# Reshaping a Nanobody Against a Bacterial Ubiquitin-like Protein, Step by Step

The target is a ubiquitin-like domain-containing protein from a Gemmatimonadaceae bacterium.

Target sequence: MPPFVTQLRTPAEAISLAPDGAQAITIRVQMLEAWDAVKVIAEPGTIVARVKAAALAVLAPDIPQPADVVTKLGGFEIRDESKSLAAAGVKDGSTLLLHVRRRQPLK

Starting nanobody: QVQLQESGGGLVQAGGSLRLSCAASGRDSNLLAMGWFRQAPGKEREFVTAILGANVTLNYADSVKGRFTISRDNAKNTAYLQMNSLKPEDTAVYYCAGTRLSFSMSPSSYKYWGQGTQVTVSS

A model of the two together, with the target as the first chain:
């Protein structure tokens, strides 16, 4: 009789963008609108945009305008998401916060 | 319960192109990620590429980067592998793989597997 494997955890407990054996960091990516978070494992040279896209695919797969999602580290927006995690100051154990940018009226 | 069916394999000359398809069907067939692995005779199964959600392409094996492209049509529950500039070294059985729970480049992260489709690239 084959063993039954029961998956009792929510989807995407961890997303690994790194090859097996690569030197990688673990980042917690939290999204305000989803009230949830996911772990992303990535090499320090991975660009922020890729980590953001992977997390959004799990946390908000149906988001209508992903370009409106801002990424924050320590309360400050990472404005150039083409930077590597290392260049953006993201370290092992860091939390990235995703949230939808609210547009202010002109006045 | 999820069934994966590959198609599009065959014999092609070096420099040619093939497009593989993998249709997911059955109960709970909305997969978090779908990917492709390949196994050449006498070698270990190797990761080729995978796609998370509808459009996040995470990695390509170095040996195929720039030549292969993965895509996915979530409405059809189907992933595609466009293989261009094929080389004899690409000869292998190509397996579609899928997961609902976690994502990585390791075969152990994928619960669902197709039966494989043969790709043979002649000199």

Every structure and outcome below was computed, by comparing how a structure prediction model scored each interface, and none was measured in a laboratory.

## S106→G

The first substitution fell in CDR3 of the nanobody, whose residues are numbered sequentially along the chain shown. S106 sat near the target's loop residue D20 and made only slight contact with it. Glycine removes the side chain altogether.

Should S106→G be made, recognition of the target is predicted to deteriorate. The model could not place G106 confidently against the target, and the starting design remained the template. Glycine offers no side chain to meet D20 and tends to loosen a loop, which may be why the mutant slipped.

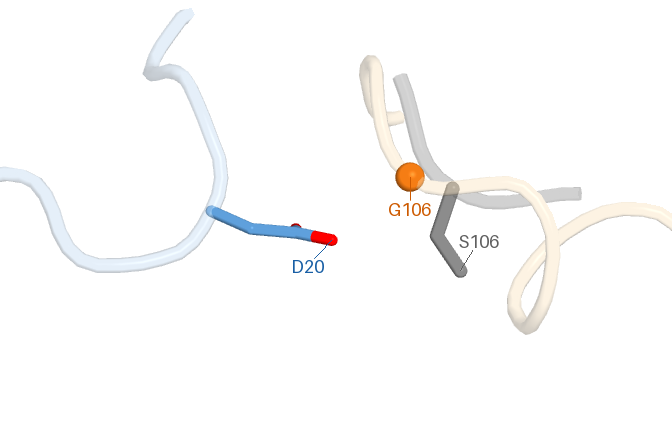
Close-up of S106→G beside target residue D20, with the old side chain in gray, the new one in orange and the target in blue. Dashes in these pictures mark polar contacts in a single prediction; the discussion ignores those that don't recur across predictions.

## L101→K

L101, also in CDR3, brushed against a stretch of the target running from Q7 to E13 without settling on any part of it. The substitution exchanged its greasy side chain for a long, positively charged one.

L101→K is predicted to make binding stronger, and K101 entered the template. The new side chain found no lasting partner on the target, so the contacts don't account for the gain. One possibility is that lysine is simply more at ease than leucine where water can reach it.

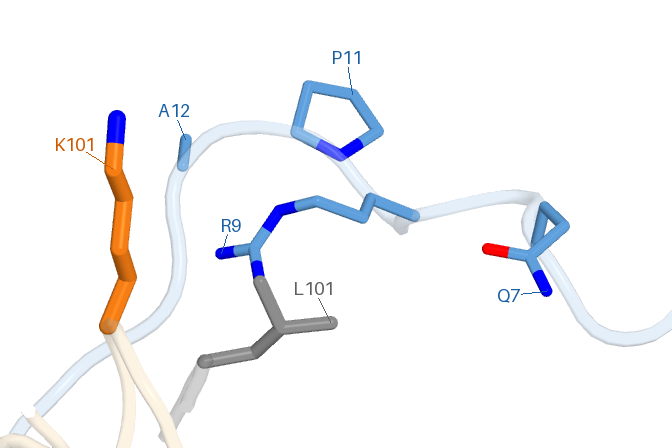
Close-up of L101→K, with target residues Q7, R9, P11 and A12 drawn.

## L32→F

In CDR1, L32 rested against V58, a hydrophobic residue on a target helix. Phenylalanine keeps the greasy character but brings a bulkier, flat ring.

Here's the takeaway for L32→F: predicted binding deteriorates sharply. The mutant had no reliable placement on the target, and L32 stayed. The ring may have been too large and rigid for the space leucine had filled.

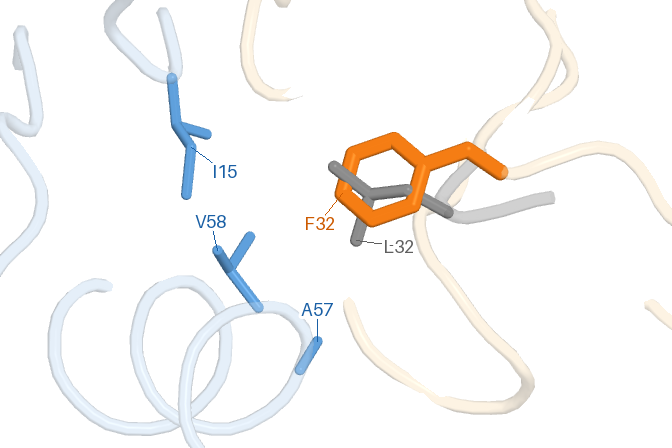
Close-up of L32→F, with target residues I15, A57 and V58 drawn.

## L32→K with S106→R

Two substitutions were made together. L32 still packed against the target's V58, and S106 still made only slight contact with the target's D20. Both positions received long, positively charged side chains.

Introduced into this binder, the pair is an improvement for predicted binding, and both changes joined the template. K32 hydrogen-bonded to the backbone of V58, while R106 lay against D20 and formed a salt bridge with it. The binder's L52 and F103 also gained packing on V58. Opposite charges meeting at D20 probably helped, but this mutant alone cannot divide the credit between the two changes.

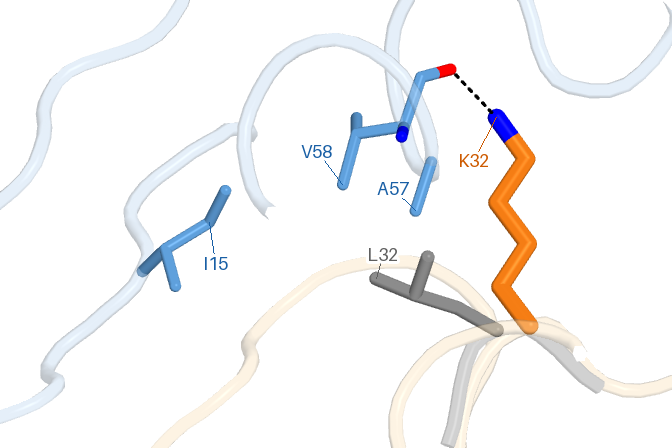
Close-up of L32→K from the double mutant, with target residues I15, A57 and V58 drawn.

## F103→M

F103 occupied a busy spot in CDR3. Its backbone hydrogen-bonded with the backbones of A14 and S16 on a target strand, and its ring packed on the target's I15 and V58. Methionine is also hydrophobic, but flexible and without a ring.

Flag on F103→M: possible affinity loss, and a large one by the model's reckoning. The mutant's position on the target became uncertain, and F103 was kept. Since methionine can also pack on greasy neighbors, the contacts don't explain so steep a fall.

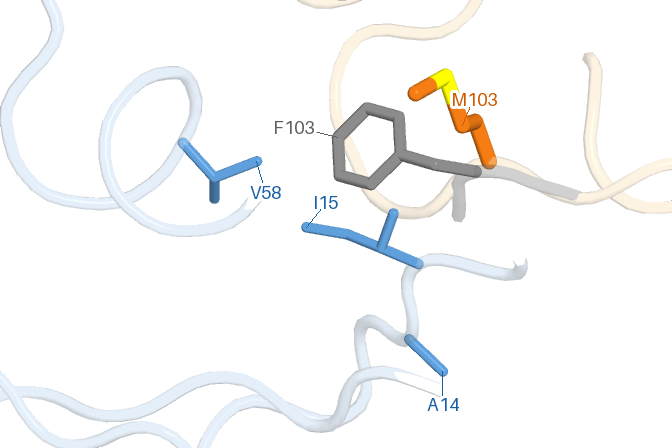
Close-up of F103→M, with target residues A14, I15 and V58 drawn.

## S102→E

Next door in CDR3, S102 grazed the target's A14. Glutamate is larger and carries a negative charge.

Should S102→E be made, recognition of the target is predicted to improve, and E102 was carried forward. Yet it met A14 just as lightly as serine had. Nothing in the direct contacts explains the gain.

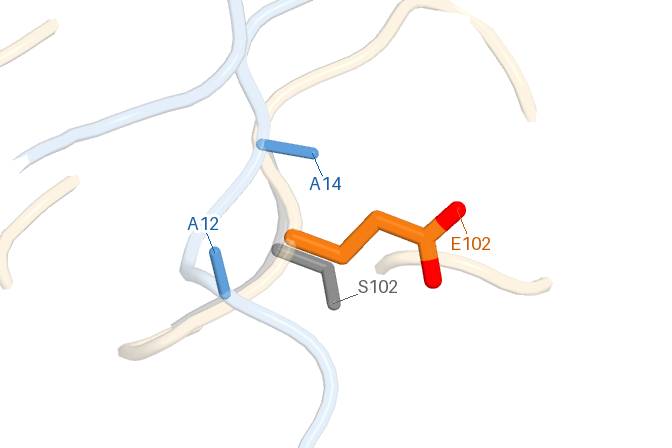
Close-up of S102→E, with target residues A12 and A14 drawn.

## L58→Y

L58, in CDR2, hydrogen-bonded through its backbone to R50 on a target helix. Tyrosine swaps the compact greasy side chain for a large ring bearing a hydroxyl.

L58→Y is predicted to make binding much weaker. No trustworthy arrangement of the mutant on the target emerged, and L58 stayed in the template. A backbone bond does not depend directly on the side chain, so the added bulk may have been what disturbed the fit.

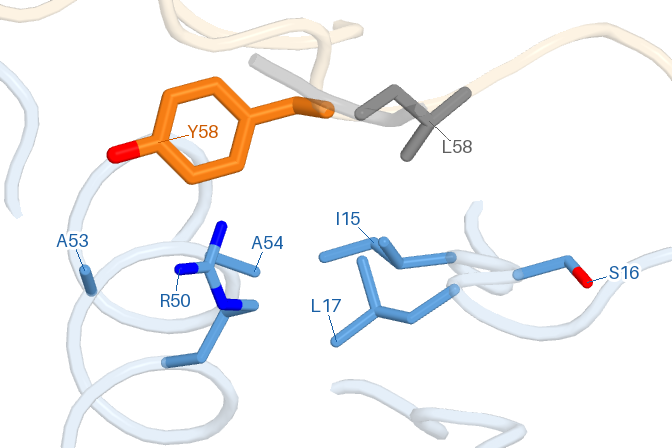
Close-up of L58→Y, with target residues I15, S16, L17, R50, A53 and A54 drawn.

## K32→L

This mutant returned position 32 to its original leucine while leaving the rest of the template alone. K32 had by now formed a salt bridge with the target's E13, alongside its hydrogen bond to the backbone of V58.

Here's the takeaway for K32→L: predicted binding deteriorates, so lysine was retained. L32 only grazed V58, and the binder's L52 and F103 lost their packing on that same residue. Giving up a charge that paired with E13 is a likely reason, and the result isolates a benefit of lysine here.

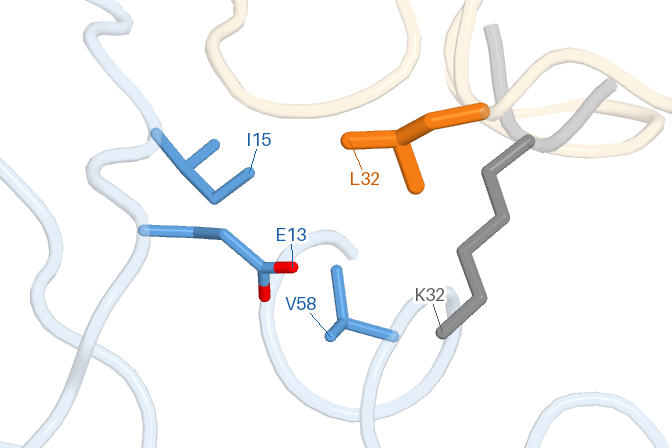
Close-up of K32→L, with target residues E13, I15 and V58 drawn.

## R106→K

R106 packed on the target's D20 and held it in a salt bridge. Lysine keeps the positive charge on a different end group.

Introduced into this binder, R106→K is a neutral change for predicted binding, and arginine stayed in the template. K106 made only light contact with D20, without the salt bridge. A positive charge near D20 may be enough, even without a close pairing.

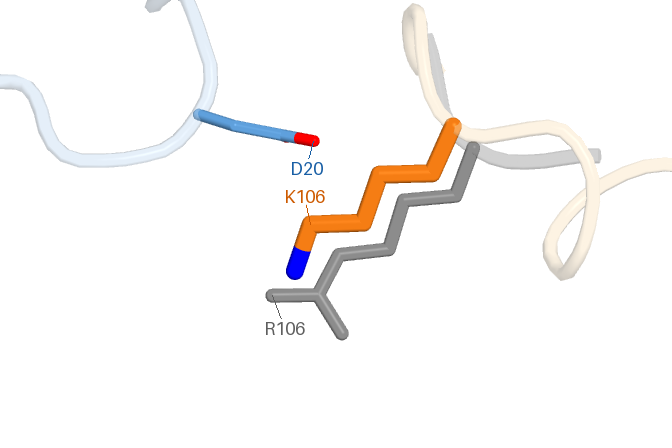
Close-up of R106→K beside target residue D20.

## R106→L

The same position was then given leucine, which has some length but no charge. The template's R106 still had its packing and salt bridge with the target's D20.

Flag on R106→L: possible affinity loss, predicted to be large. The model lost confidence in how the mutant sat on the target, and R106 remained. Leucine cannot answer the negative charge of D20, which fits with lysine having been tolerated.

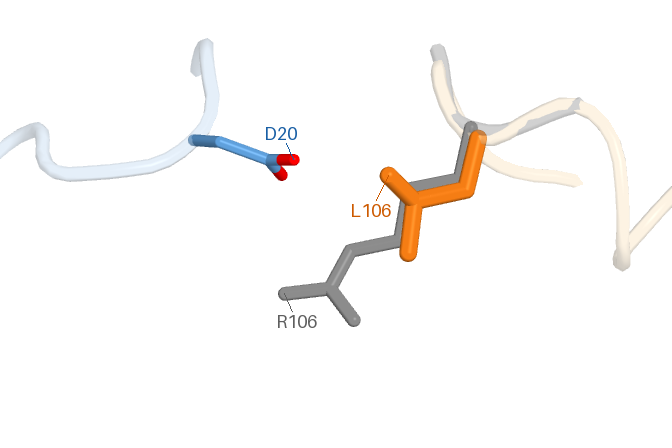
Close-up of R106→L, laid onto the template's pose beside target residue D20.

## F103→W

F103 now packed on the target's E13, I15 and V58 and kept its backbone hydrogen bonds with A14 and S16. Tryptophan is aromatic too, but larger.

Should F103→W be made, recognition of the target is predicted to deteriorate badly. The mutant could not be docked with any certainty, and F103 held its place. The bigger ring system may have been too much for a spot so closely bordered by the target strand.

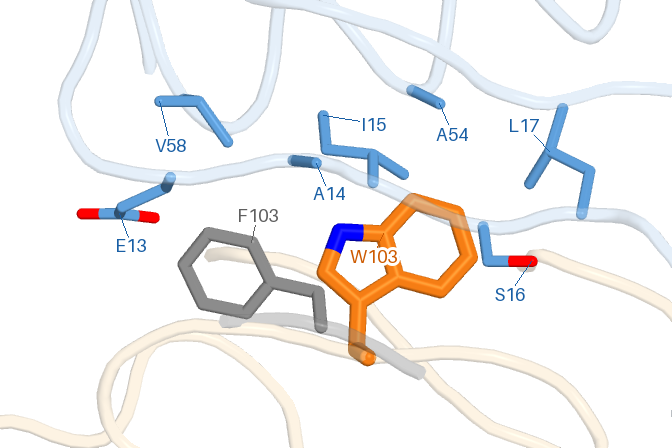
Close-up of F103→W, with target residues E13, A14, I15, S16, L17, A54 and V58 drawn.

## L52→Y with G53→S

Two neighbors in CDR2 changed together. L52 packed on the target's I15, A54, A57 and V58, while G53 made slight contact with A57.

The pair is predicted to make binding much weaker, and the template kept both original residues. Neither new side chain had a dependable position. Tyrosine's bulk and polar hydroxyl may suit this greasy patch poorly, but the serine could equally be at fault.

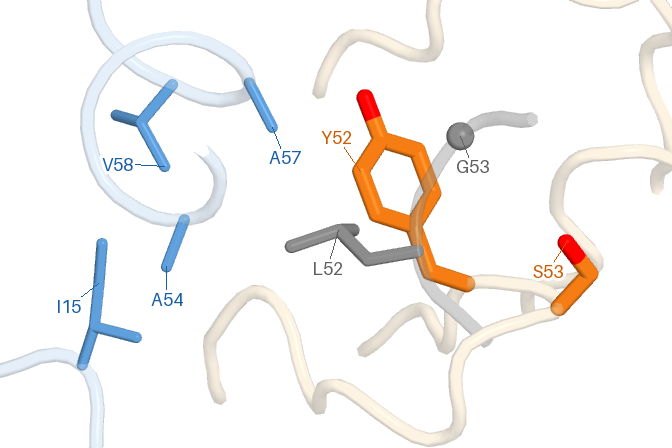
Close-up of L52→Y with G53→S, with target residues I15, A54, A57 and V58 drawn.

## F103→M, with E102 in place

Methionine was tried again at position 103, this time in a template that carried E102 instead of S102. F103 had the same contacts as before the tryptophan mutant: packing on the target's E13, I15 and V58, and backbone bonds with A14 and S16.

Here's the takeaway for F103→M in this setting: predicted binding improves, and M103 entered the template. It kept the backbone bonds and the packing on I15 and V58, though the binder's L52 lost its packing on A57 and V58. E102 was the only difference between the two templates, so the effect of methionine appears to depend on its neighbor. The contacts don't show how.

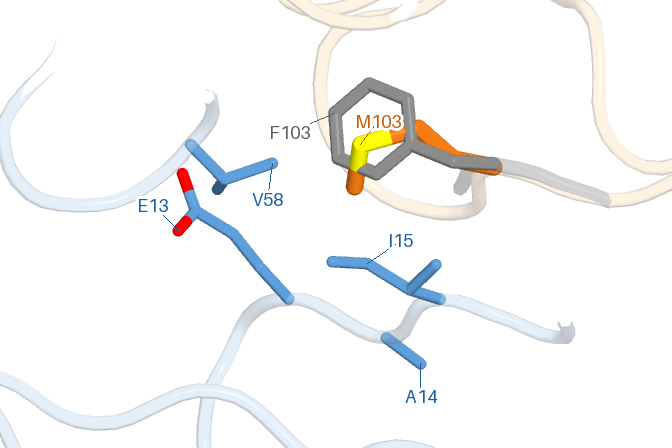
Close-up of F103→M in the E102 template, with target residues E13, A14, I15 and V58 drawn.

## T57→M

T57, in CDR2, made slight contact with the target's R50. Methionine is longer and lacks threonine's hydroxyl.

Introduced into this binder, T57→M is a severe setback for predicted binding, and T57 stayed. The mutant had no clear seat on the target. Threonine's contact was so light that it cannot explain the size of the drop.

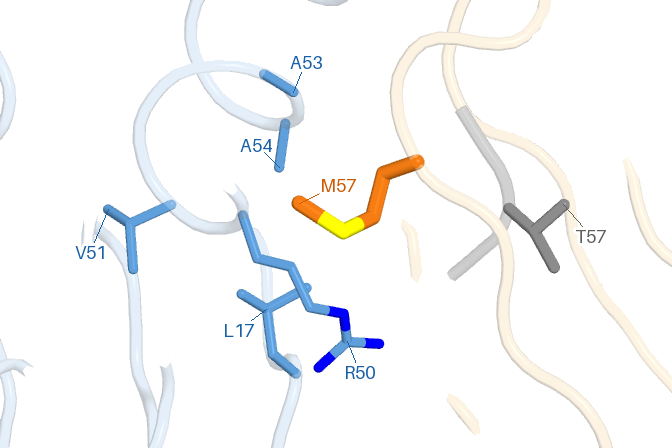
Close-up of T57→M, laid onto the template's pose, with target residues L17, R50, V51, A53 and A54 drawn.

## L58→Y, with M103 in place

Tyrosine was tested again at position 58, now alongside E102 and M103. L58 still made its backbone hydrogen bond to the target's R50.

Flag on L58→Y: possible affinity loss, again predicted to be large. The complex could not be modelled convincingly, and leucine stayed. The changes in CDR3 had not made room for the larger ring, if size is indeed the problem.

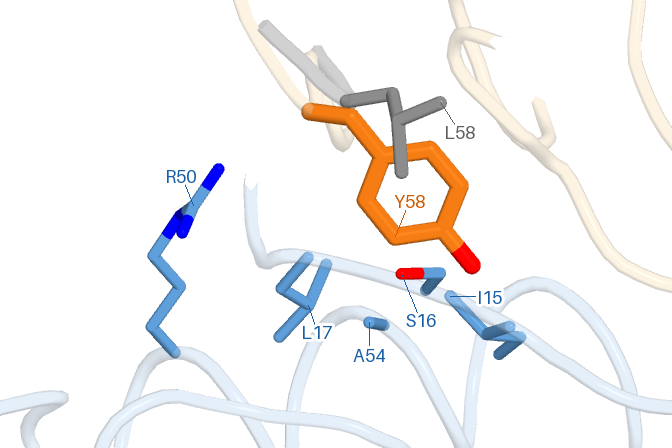
Close-up of L58→Y, laid onto the M103 template's pose, with target residues I15, S16, L17, R50 and A54 drawn.

## N59→D

N59, in CDR2, lay lightly against the target's L17 and R50. Aspartate is almost the same size but negatively charged.

Should N59→D be made, recognition of the target is predicted to deteriorate severely. The mutant's pose was unreliable, and N59 was kept. A negative charge near R50 might have been expected to help, so the contacts leave this result unexplained.

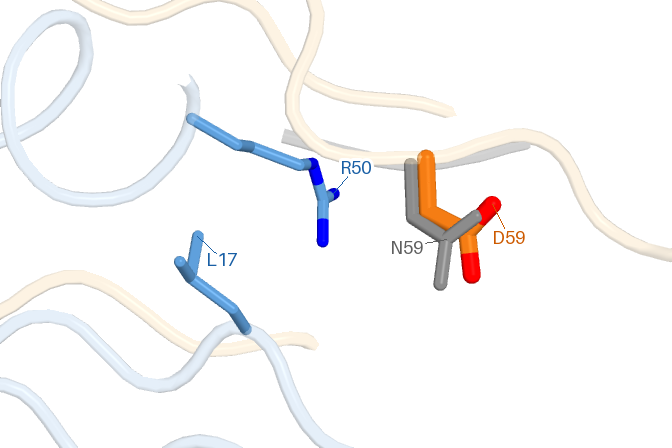
Close-up of N59→D, laid onto the template's pose, with target residues L17 and R50 drawn.

## V56→P

V56, in CDR2, packed on A53 and A57 along a target helix. Proline is also nonpolar, but its ring closes back onto the backbone.

V56→P is predicted to make binding much weaker, and valine remained. The model gave no firm placement for P56. Proline restricts the shapes a loop can adopt, which may have pulled this one out of line.

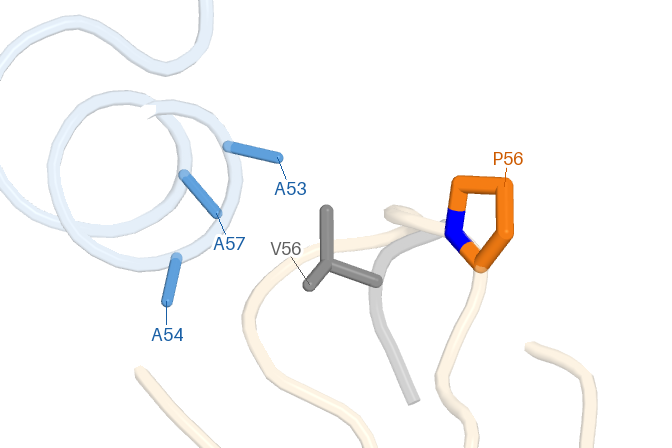
Close-up of V56→P, laid onto the template's pose, with target residues A53, A54 and A57 drawn.

## T57→N

Position 57 was revisited with asparagine, which is polar like threonine but ends in an amide. T57 still made only slight contact with the target's R50.

Here's the takeaway for T57→N: predicted binding deteriorates sharply, and threonine stayed. The mutant's position on the target was unclear. Staying polar was not enough, and the sparse contacts again offer no explanation.

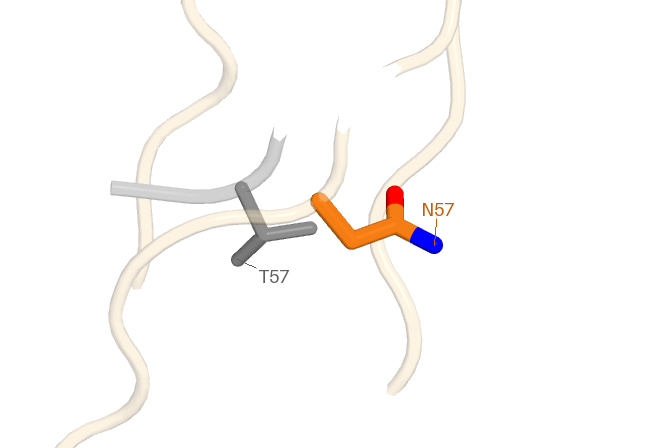
Close-up of T57→N, laid onto the template's pose, where no target residue is close enough to be drawn.

## L58→D

Position 58 next received aspartate, which is smaller than tyrosine and negatively charged. L58 was still bonded through its backbone to the target's R50.

Introduced into this binder, L58→D is a serious setback for predicted binding, and L58 remained. No confident fit to the target was found. Aspartate lacks leucine's greasy character, which may matter here as much as size.

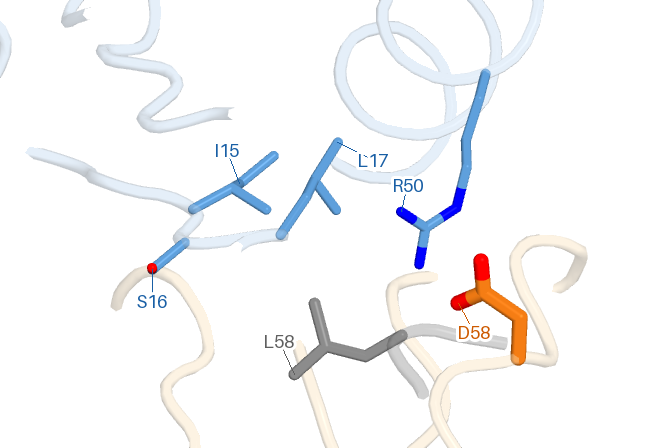
Close-up of L58→D, laid onto the template's pose, with target residues I15, S16, L17 and R50 drawn.

## The design that came through

The best design overall was the M103 mutant, which differs from the starting nanobody by L32→K, L101→K, S102→E, F103→M and S106→R. It is predicted to be far better than the start.

Final nanobody: QVQLQESGGGLVQAGGSLRLSCAASGRDSNLKAMGWFRQAPGKEREFVTAILGANVTLNYADSVKGRFTISRDNAKNTAYLQMNSLKPEDTAVYYCAGTRKEMSMRPSSYKYWGQGTQVTVSS

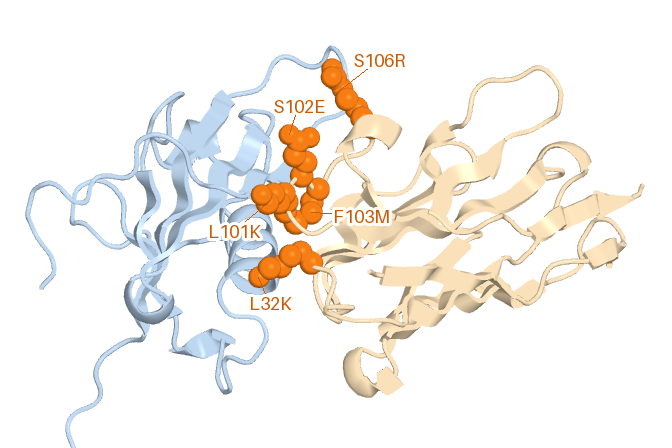
The whole final complex, with the target in pale blue, the binder in pale orange and the side chains that differ from the start shown as orange spheres.

## What this target wants from a binder

The predictions favor a greasy center flanked by positive charges. In the center, the binder's L52, V56, M103 and M105 pack against a surface formed by the target's I15, A18, P19, A53, A54, A57 and V58. Compact or flexible hydrophobic side chains suit it. Tryptophan at 103 and proline at 56 were both predicted to be costly, as was tyrosine at 52, though only in company with G53→S. M105 was never varied, so its importance is inferred from its contacts alone.

At the edges, the target presents two acidic residues. Lysine at 32 can pair with E13, and reverting it to leucine was predicted to hurt. Position 106 faces D20 and seems to want a positive charge: arginine and lysine ranked about equally, while leucine fared far worse. The original gain from arginine came together with K32, so its separate share is unknown.

The CDR2 stretch from 57 to 59 is best left alone. Every substitution tried there was predicted to be strongly harmful, whether larger, polar or charged, even where the original side chain made little contact.

Positions 101 and 102 favored lysine and glutamate for reasons the contacts don't reveal. Position 103 adds a caution: methionine looked poor beside S102 and favorable beside E102. A substitution rejected in one template may deserve another try after its neighbors change.